# Shaping a minibinder against a YCII-related domain

The target is a YCII-related domain-containing protein from Ascomycota.

Target sequence: MSSSTSTAPLQEWLVIIPDFVGALDKRVAVRPKHIEGLKEDREDMWLWGGAMLEEPIQPGDTNPPKMKGSAMLIGAKTREEVIERVKKDIYVAEGVWDVSKIQIIPFRSALRKAL

The starting binder has 84 residues: SSYYDDPAAYARSLLLEAREAARRRGRLGEFERRFGDLVRRLREQFGSGFDAAALLSDPDAEPSLSAEEIAALKRFAYRFVEWF

Predicted structure:
């Protein structure tokens, strides 16, 4: 089924992208450019997001969290729009996100609260 | 140079992000108390003399920080920064 994308409403897309093995140092170093790139996107694109962790953050940890990927909720008209944006992210260009393992799942939010 | 080629500037930027994250969650008081505890420990352990208030209040400040101070500030900030 197809529809006009120029007037279609935004949909929510749950996106999960594992990092490449061993990418943690690069992820930390590149993060400022990643964040700068997000500020240039449509205001309603990045609905929430965060890092997936190997283990919960512990009191007294002295290193960056053991991040292993990203999970986020993206507002977009189509799955193709989501893929296009993810592929051009600095995290892909720098070898942080392993796009070959991306999951993109249509989503309908019910609850959103900050911890 | 880019700010992640300048370890002190990078550590400072993370600390400022951590402070803003704490503010958004209504935990700025907790952040400031824990940061004060860190500064006291650094002074006791390393003889640190950097101006802690200027570090957080002046985004254009370029404080002179030792490698040990940079590492400690980054470790503190990592616990508060929101990662994405």
């Amino acid at each position: 089924m197809s529809s006009s994308t120029s007037t279609a409403p935004l949909q929510e897309w749950l996106v999960i992208i594992p990092d490449f093995v061993g990418a943690l140092d690069k992820r930390v170093a590149v993060r400022p450019k990643h964040i700068e790139g997000l500020k240039e996107d449509r205001e309603d694109m990045w609905l929430w997001g965060g890092a997936m962790l190997e283990e919960p953050i512990q009191p007294g940890d002295t290193n960056p969290p053991k991040m292993k990927g990203s999970a986020m909720l993206i507002g977009a008209k189509t799955r193709e729009e989501v893929i296009e944006r993810v592929k051009k992210d600095i995290y892909v260009a720098e070898g942080v996100w392993d796009v070959s393992k991306i999951q993109i799942i249509p989503f309908r939010s019910a609850l959103r609260k900050a911890l | 140079s880019s700010y992640y080629d300048d370890p002190a500037a990078y550590a400072r930027s993370l600390l400022l992000e951590a402070r803003e994250a704490a503010r958004r969650r209504g935990r700025l008081g907790e952040f400031e108390r824990r940061f004060g505890d860190l500064v006291r420990r650094l002074r006791e352990q390393f003889g640190s003399g950097f101006d802690a208030a200027a570090l957080l209040s002046d985004p254009d400040a370029e404080p002179s920080l030792s490698a040990e101070e940079i590492a400690a500030l980054k470790r503190f900030a990592y616990r508060f920064v929101e990662w994405f």

The binder's tail lies against the target's strands and a neighboring helix, with Trp83 and Phe84 making the broadest contacts. Binder helix 1 meets the target's helical stretch from Val28 to Pro32, and helix 4 rests on the target loop from Thr62 to Pro64.

All structures and binding outcomes here are computed, and none has been tested by experiment. Each variant changes the incumbent, the best design so far.

## Variant 1

Glu17Ser/Arg25Lys/Phe84Asn alters helix 1 and the tail. Glu17 forms a salt bridge with target Arg31, Arg25 hydrogen-bonds to the backbone of target Leu115, and Phe84 nestles among target Leu38, Trp46, Gly49, Gly50 and Met72.

Computed binding drops sharply, and the model cannot place the binder reliably. Losing the salt bridge or putting a polar amide in a greasy pocket could each be responsible.

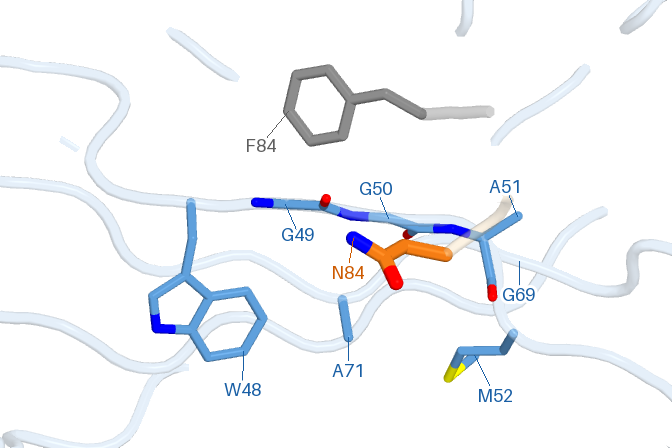
Phe84Asn, overlaid on the earlier pose, near target Gly49, Gly50 and Ala51, with the old side chain gray, the new orange and target residues blue. Dashes in these pictures mark polar contacts in a single prediction; some don't hold up in repeat predictions, and the text doesn't count them.

## Variant 2

In Tyr3Lys/Glu17Asp/Arg79Pro, loop residue Tyr3 has no lasting contact, Glu17 pairs with target Arg31, and Arg79 in helix 4 grazes target Pro59 and Asp61.

The modelled interface improves greatly, making this the incumbent. Lys3 stays free, Asp17 keeps the salt bridge, and Pro79 rests on target Thr62. Binder Tyr10, Tyr78 and Val81 also gain contacts. Rigid proline may help position the tail, though its effect is not isolated.

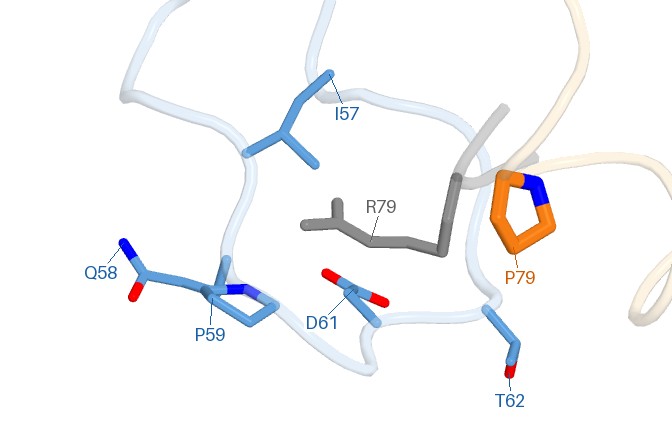
Arg79Pro beside target Pro59, Asp61 and Thr62.

## Variant 3

Tyr4Glu/Leu14Asp/Arg25Ile changes loop residue Tyr4, which lies on target Pro32, and two helix 1 residues that skim target Arg31 and Leu115, respectively.

The variant is predicted to bind far worse, with no dependable placement. Glutamate is a poor partner for a proline ring, and aspartate may destabilize helix 1.

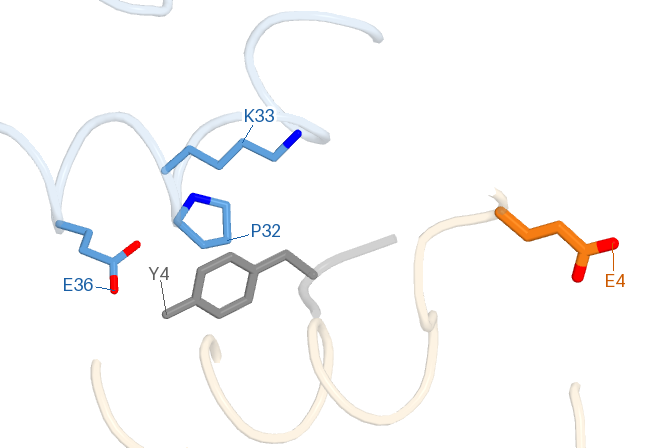
Tyr4Glu, overlaid on the earlier pose, near target Pro32, Lys33 and Glu36.

## Variant 4

Tyr10Trp/Asp17Glu/Val81Tyr enlarges three side chains. Tyr10 in helix 1 covers target Val28, Ala29 and Pro32 and hydrogen-bonds to the Val28 backbone. Asp17 and the tail's Val81 both meet target Arg31.

Binding is predicted to weaken greatly, and the pose becomes uncertain. Tryptophan lacks tyrosine's hydroxyl, and either new ring might crowd the interface.

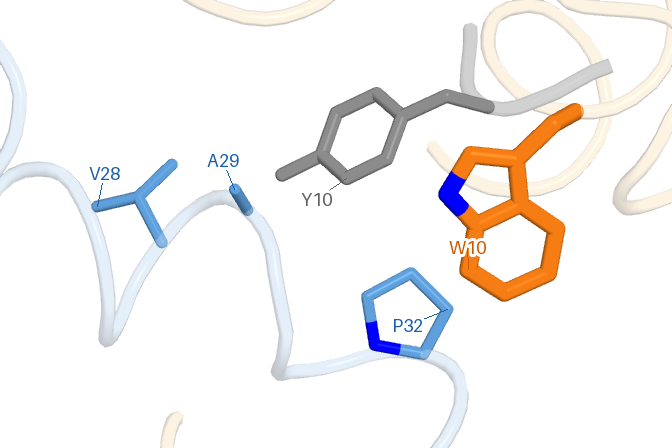
Tyr10Trp beside target Val28, Ala29 and Pro32.

## Variant 5

In Tyr4Glu/Ser13Thr/Asp17Val/Phe84Trp, Tyr4 contacts target Pro32 and Ser13 in helix 1 brushes it. Asp17 holds the salt bridge and Phe84 fills the pocket.

By the model, this variant is much less likely to bind, and no clear arrangement emerges. Valine cannot pair with target Arg31, and tryptophan may overfill the pocket.

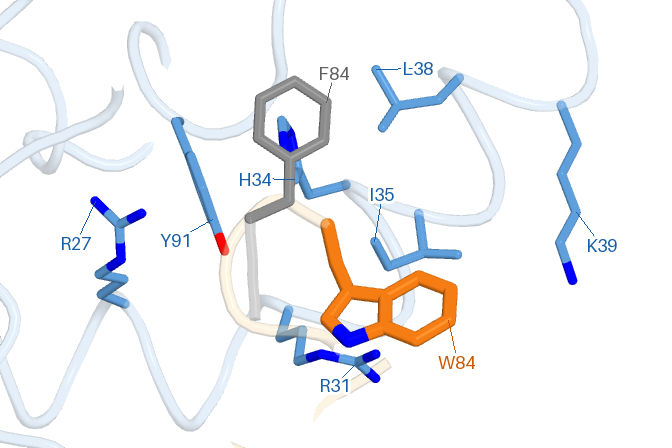
Phe84Trp, overlaid on the earlier pose, near target His34, Leu38 and Tyr91.

## Variant 6

Leu14Ile/Asp17Glu/Ala52Leu/Tyr78Asp changes two neighbors of target Arg31, along with Ala52 in helix 3, which has no regular contact. Tyr78 in helix 4 spans target Thr62, Asn63 and Pro64.

The modelled interface deteriorates severely, leaving no trustworthy pose. Small, charged aspartate probably cannot replace the ring's broad cover of the loop.

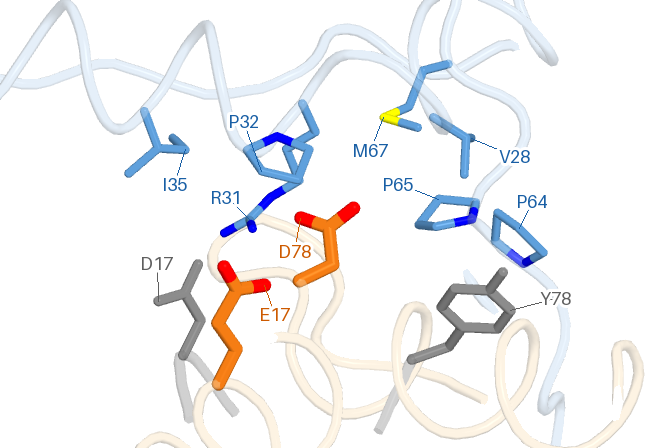
Tyr78Asp/Asp17Glu, overlaid on the earlier pose, with target Arg31, Pro64 and Pro65.

## Variant 7

Tyr78Phe/Pro79Arg removes a hydroxyl and restores the original arginine. Both old residues lean on target Thr62, with Tyr78 extending to Asn63 and Pro64.

Computed binding falls steeply. Both replacements keep those partners, so local contacts do not explain the result. Binder Phe84, however, loses target Gly50, Ser70 and Tyr91 and gains a hydrogen bond to Arg27, suggesting that the tail shifts.

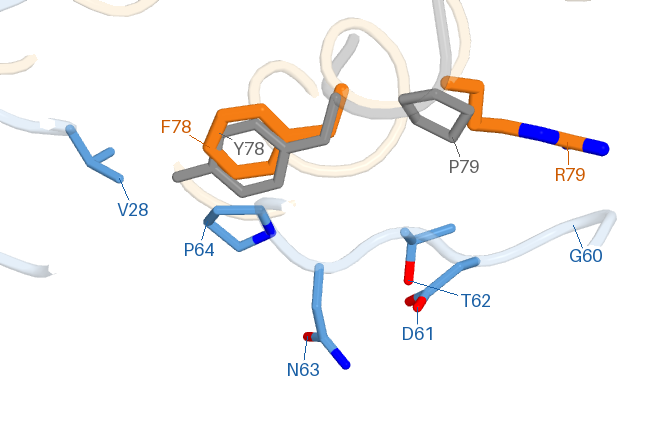
Tyr78Phe/Pro79Arg against target Thr62, Asn63 and Pro64.

## Variant 8

Val81Glu/Trp83Tyr alters the tail. Val81 touches target Arg31, while Trp83 sits among target Val28, Arg31, Pro65 and Met67 and forms a backbone-to-backbone hydrogen bond with Ala51.

Predicted binding is far worse, and the binder finds no settled position. Both changes remove nonpolar surface, a loss that an acid near target Arg31 apparently cannot offset.

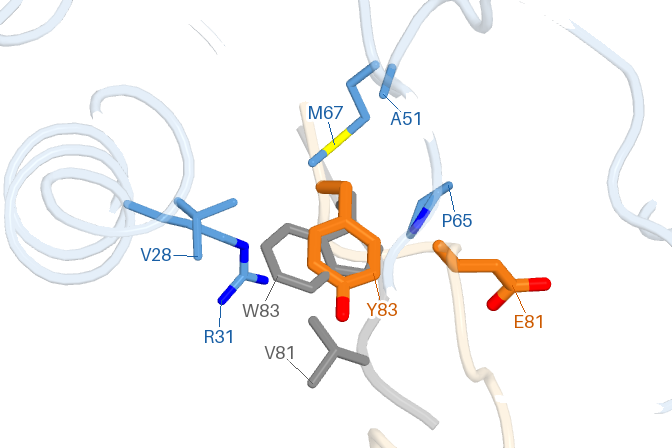
Trp83Tyr/Val81Glu near target Val28, Arg31, Pro65 and Met67.

## Variant 9

Leu14Phe/Tyr78Thr/Trp83Tyr replaces a glancing contact with target Arg31, the ring over the Thr62 loop, and the tail's tryptophan.

This combination is predicted to weaken binding greatly. Phe14 remains marginal, Thr78 reaches only target Thr62, and Tyr83 keeps the backbone bond but loses target Val28. Binder Val81 and Phe84 also shed contacts. The smaller side chains probably leave gaps.

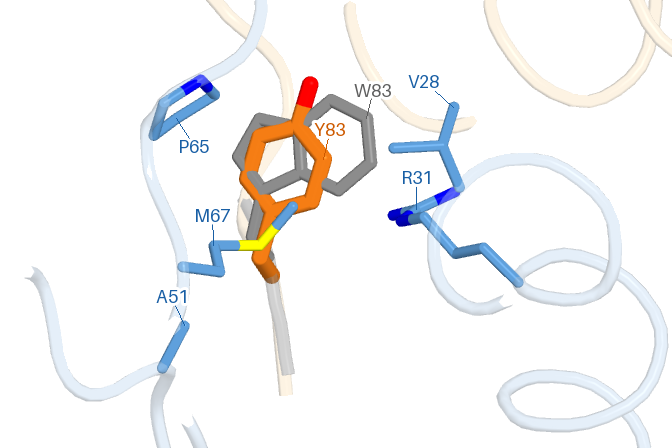
Trp83Tyr among target Val28, Arg31, Ala51, Pro65 and Met67.

## Variant 10

Arg75His/Val81Ile changes Arg75 in helix 4, which only skims target Thr62, and Val81, which rests on target Arg31.

Computed binding goes up, and both changes carry forward. His75 hydrogen-bonds to the backbone of target Thr62 and lies against Thr62 and Asn63, while Ile81 retains Arg31. Binder Trp83 gains target Pro64, although Tyr10 and Phe84 each lose an interaction. Compact histidine may fit the loop better than flexible arginine.

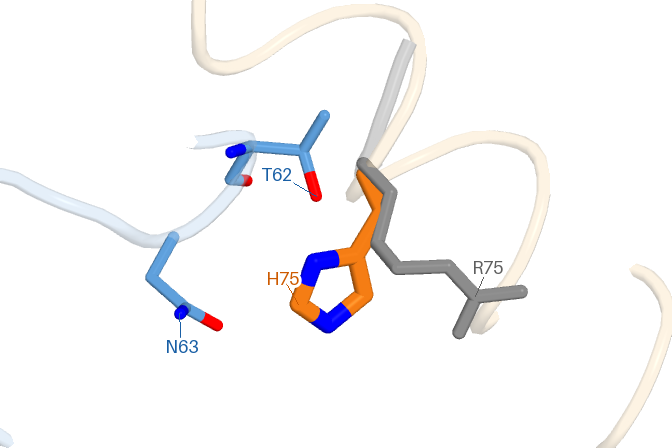
Arg75His beside target Thr62 and Asn63.

## Variant 11

Tyr4Val/Asp5Leu/Ala8Leu/Phe50Ala centers on the N-terminus. Tyr4 now touches target Pro32 and hydrogen-bonds to Glu36, while Asp5 grazes target Lys33. Ala8 in helix 1 and Phe50 in helix 3 have no persistent contact.

The variant is predicted to bind better and becomes the incumbent. Val4 meets target Ala29, Leu5 covers Pro32, and binder Lys3 reaches target Ile90 and Glu94. Leu8 and Ala50 stay off the interface. The added nonpolar contact plausibly outweighs lost hydrogen bonds, including those from binder Glu82 and Phe84.

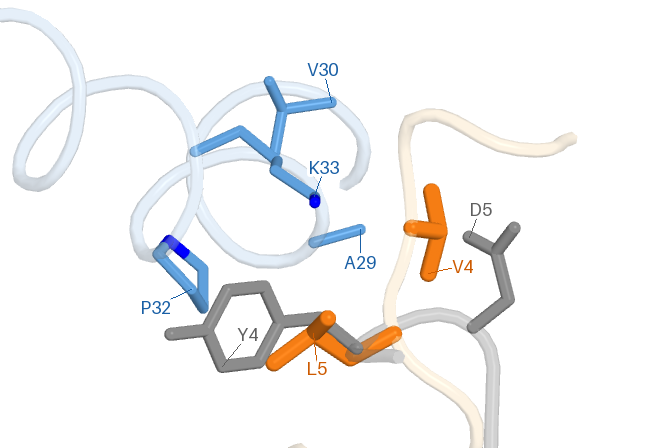
Tyr4Val/Asp5Leu near target Ala29, Pro32 and Lys33, with the old binder overlaid on the new pose.

## Variant 12

In Lys3Leu/Val4Thr/Tyr10Arg/Phe84Leu, the first three positions contact target Ile90 and Glu94, Ala29, and the Val28 to Pro32 stretch, respectively. Phe84 occupies the pocket.

The model finds binding much less likely and offers no reliable pose. Losing two aromatic anchors is a plausible cause.

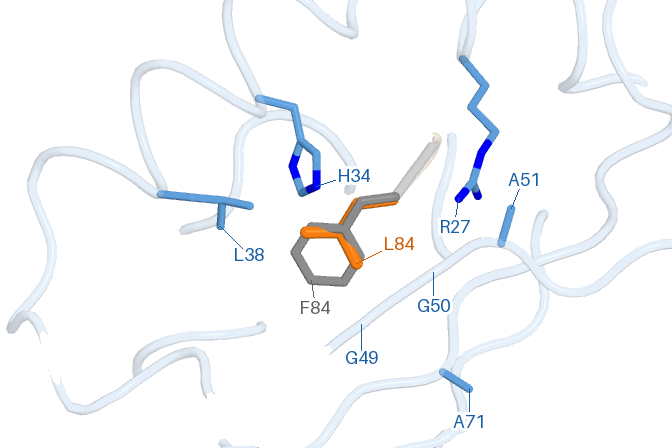
Phe84Leu near target His34, Leu38, Gly49 and Gly50.

## Variant 13

Lys3Arg/Val4Ile makes conservative swaps at Lys3, beside target Ile90 and Glu94, and Val4, on target Ala29.

Computed binding is essentially unchanged, so the incumbent stays. Arg3 only brushes target Lys33, Ile90 and Glu94, while Ile4 keeps Ala29. This edge seems to tolerate similar chemistry.

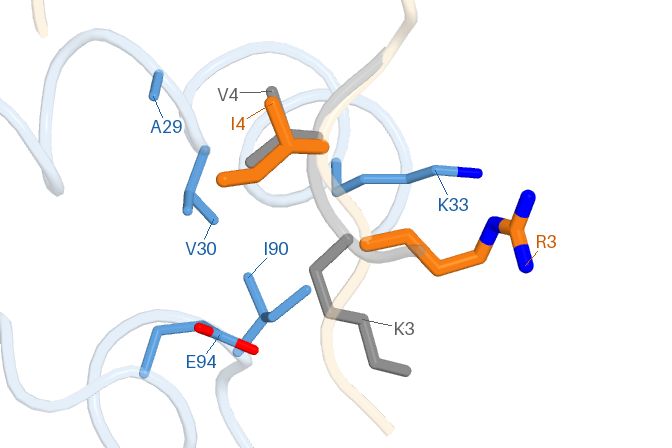
Lys3Arg/Val4Ile near target Ala29, Lys33, Ile90 and Glu94.

## Variant 14

Lys3Gln/Val4Ser/Tyr10Asp/Phe84Met changes the pocket residue and three residues that contact the target's helices, including the ring on Val28, Ala29 and Pro32.

The modelled interface deteriorates markedly. Gln3, Ser4 and Asp10 make no lasting contact, and binder Leu5 leaves target Pro32. Met84 keeps most pocket partners, so the detached N-terminal patch may matter more here.

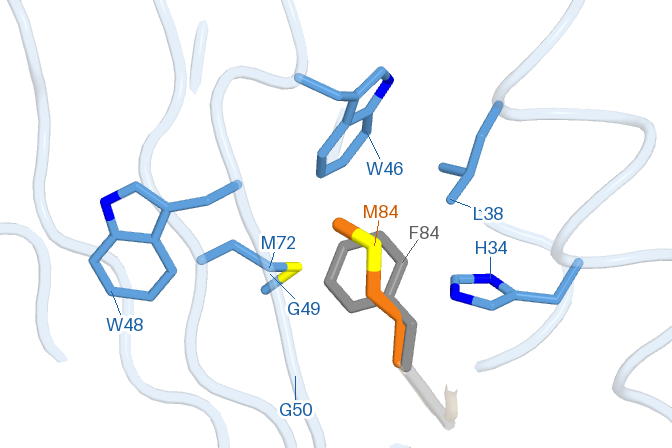
Phe84Met among target Leu38, Trp46, Gly49 and Met72.

## Variant 15

Lys3Phe/Ile81Thr replaces the lysine beside target Ile90 and Glu94 and the isoleucine on target Arg31.

Predicted binding weakens greatly, with no convincing placement. Phenylalanine gives up a positive charge near target Glu94, and threonine offers less nonpolar surface to Arg31. Either could matter.

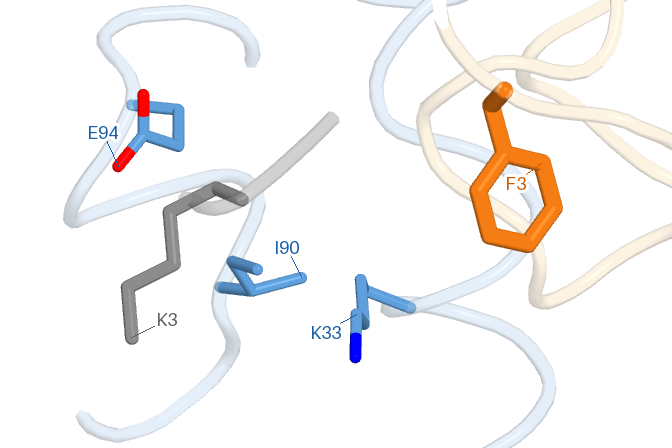
Lys3Phe, overlaid on the earlier pose, near target Lys33, Ile90 and Glu94.

## Variant 16

Tyr10Ile/Phe84Met exchanges the ring that hydrogen-bonds to target Val28 and the ring in the pocket.

This variant is far less likely to bind, by the model, and its pose is unresolved. Both replacements are hydrophobic, which suggests that ring shape or the tyrosine hydroxyl matters too.

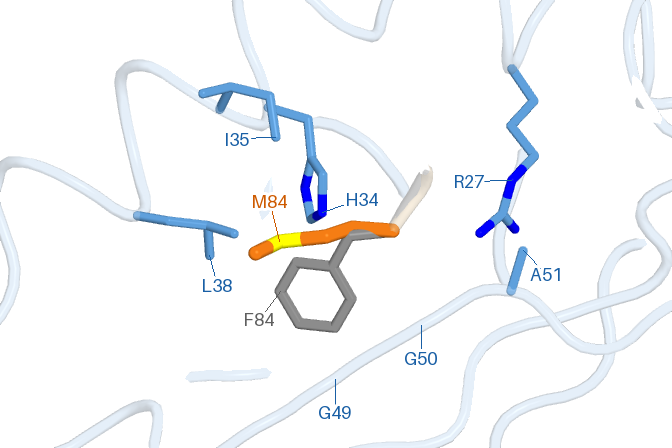
Phe84Met near target His34, Leu38, Gly49 and Gly50.

## Variant 17

Asp17Glu/Pro79Gly changes the partner of target Arg31 and the proline on target Thr62.

Computed binding goes down sharply, and the model settles on no pose. Glutamate formed the salt bridge in the starting design, so suspicion falls more on glycine, which may loosen the approach to the tail.

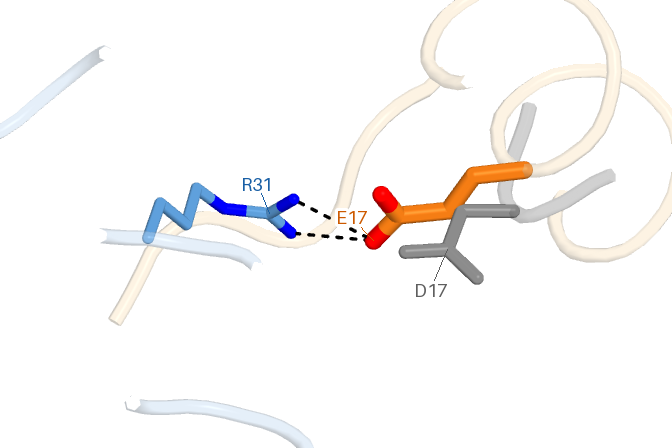
Asp17Glu with target Arg31.

## Variant 18

Leu5Glu/Tyr10Glu/Ser13Asp puts acids at three positions around target Pro32. Leu5 and Tyr10 lie against it, and Ser13 grazes it.

The variant is predicted to bind much worse. None of the acids holds a contact, and binder Lys3 and Val4 also let go. This largely nonpolar patch probably cannot repay the cost of stripping water from charged groups.

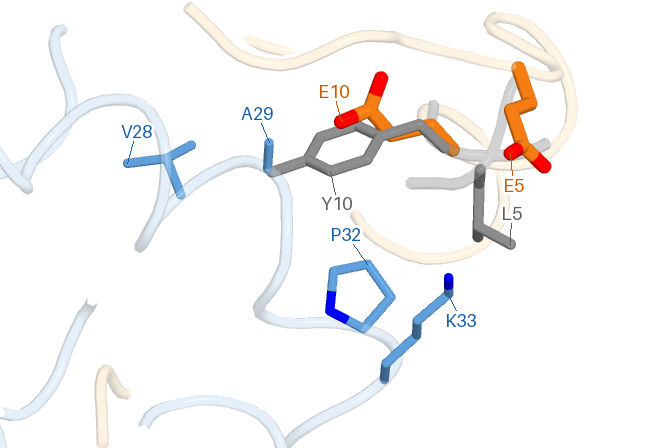
Tyr10Glu/Leu5Glu near target Val28, Ala29, Pro32 and Lys33.

## Variant 19

Tyr10Ala/Ser13Asn/Pro79Gly/Phe84Met changes two neighbors of target Pro32, the proline on target Thr62, and the pocket residue.

The modelled interface deteriorates badly, and placement is uncertain. Three separate contact patches are probably disturbed at once.

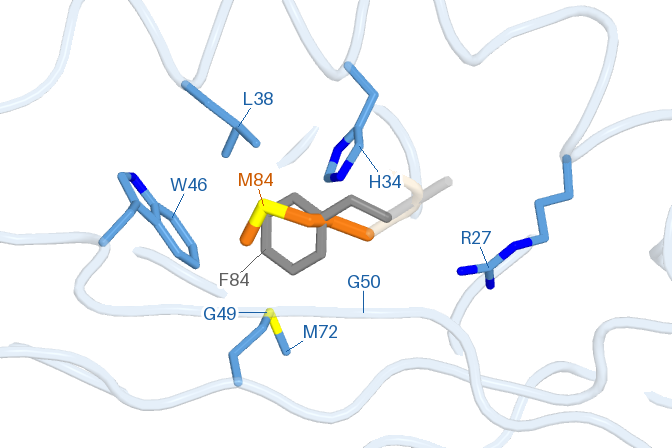
Phe84Met near target Leu38, Trp46 and Met72.

## What this target wants

The best design is variant 11, which includes the changes from variants 2 and 10. It is predicted to bind far better than the start, with a confidently modelled interface.

Final sequence: SSKVLDPLAYARSLLLDAREAARRRGRLGEFERRFGDLVRRLREQFGSGADAAALLSDPDAEPSLSAEEIAALKHFAYPFIEWF

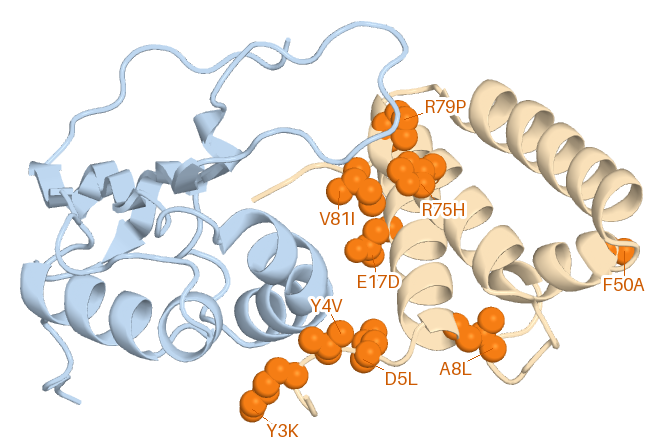
The final complex, with the target pale blue, the binder pale orange and side chains that differ from the start as orange spheres.

The predictions favor an aromatic tail, with Phe84 in the pocket by target Leu38, Trp46 and Met72, and Trp83 against target Val28, Arg31, Pro65 and Met67. Target Arg31 is best served by an acid at binder position 17, aspartate in the best design, and valine or isoleucine at 81. The target's Thr62 loop suits binder His75, Tyr78 and Pro79.

On the target's Val28 to Pro32 stretch, the predictions favor Tyr10, supported by aliphatic side chains at 4 and 5. Lysine or arginine suits position 3, near target Glu94.

They disfavor acids facing target Pro32, glycine at 79, and replacing the aromatics at 10, 78, 83 or 84. Because every variant combines changes, these preferences are inferences rather than isolated effects.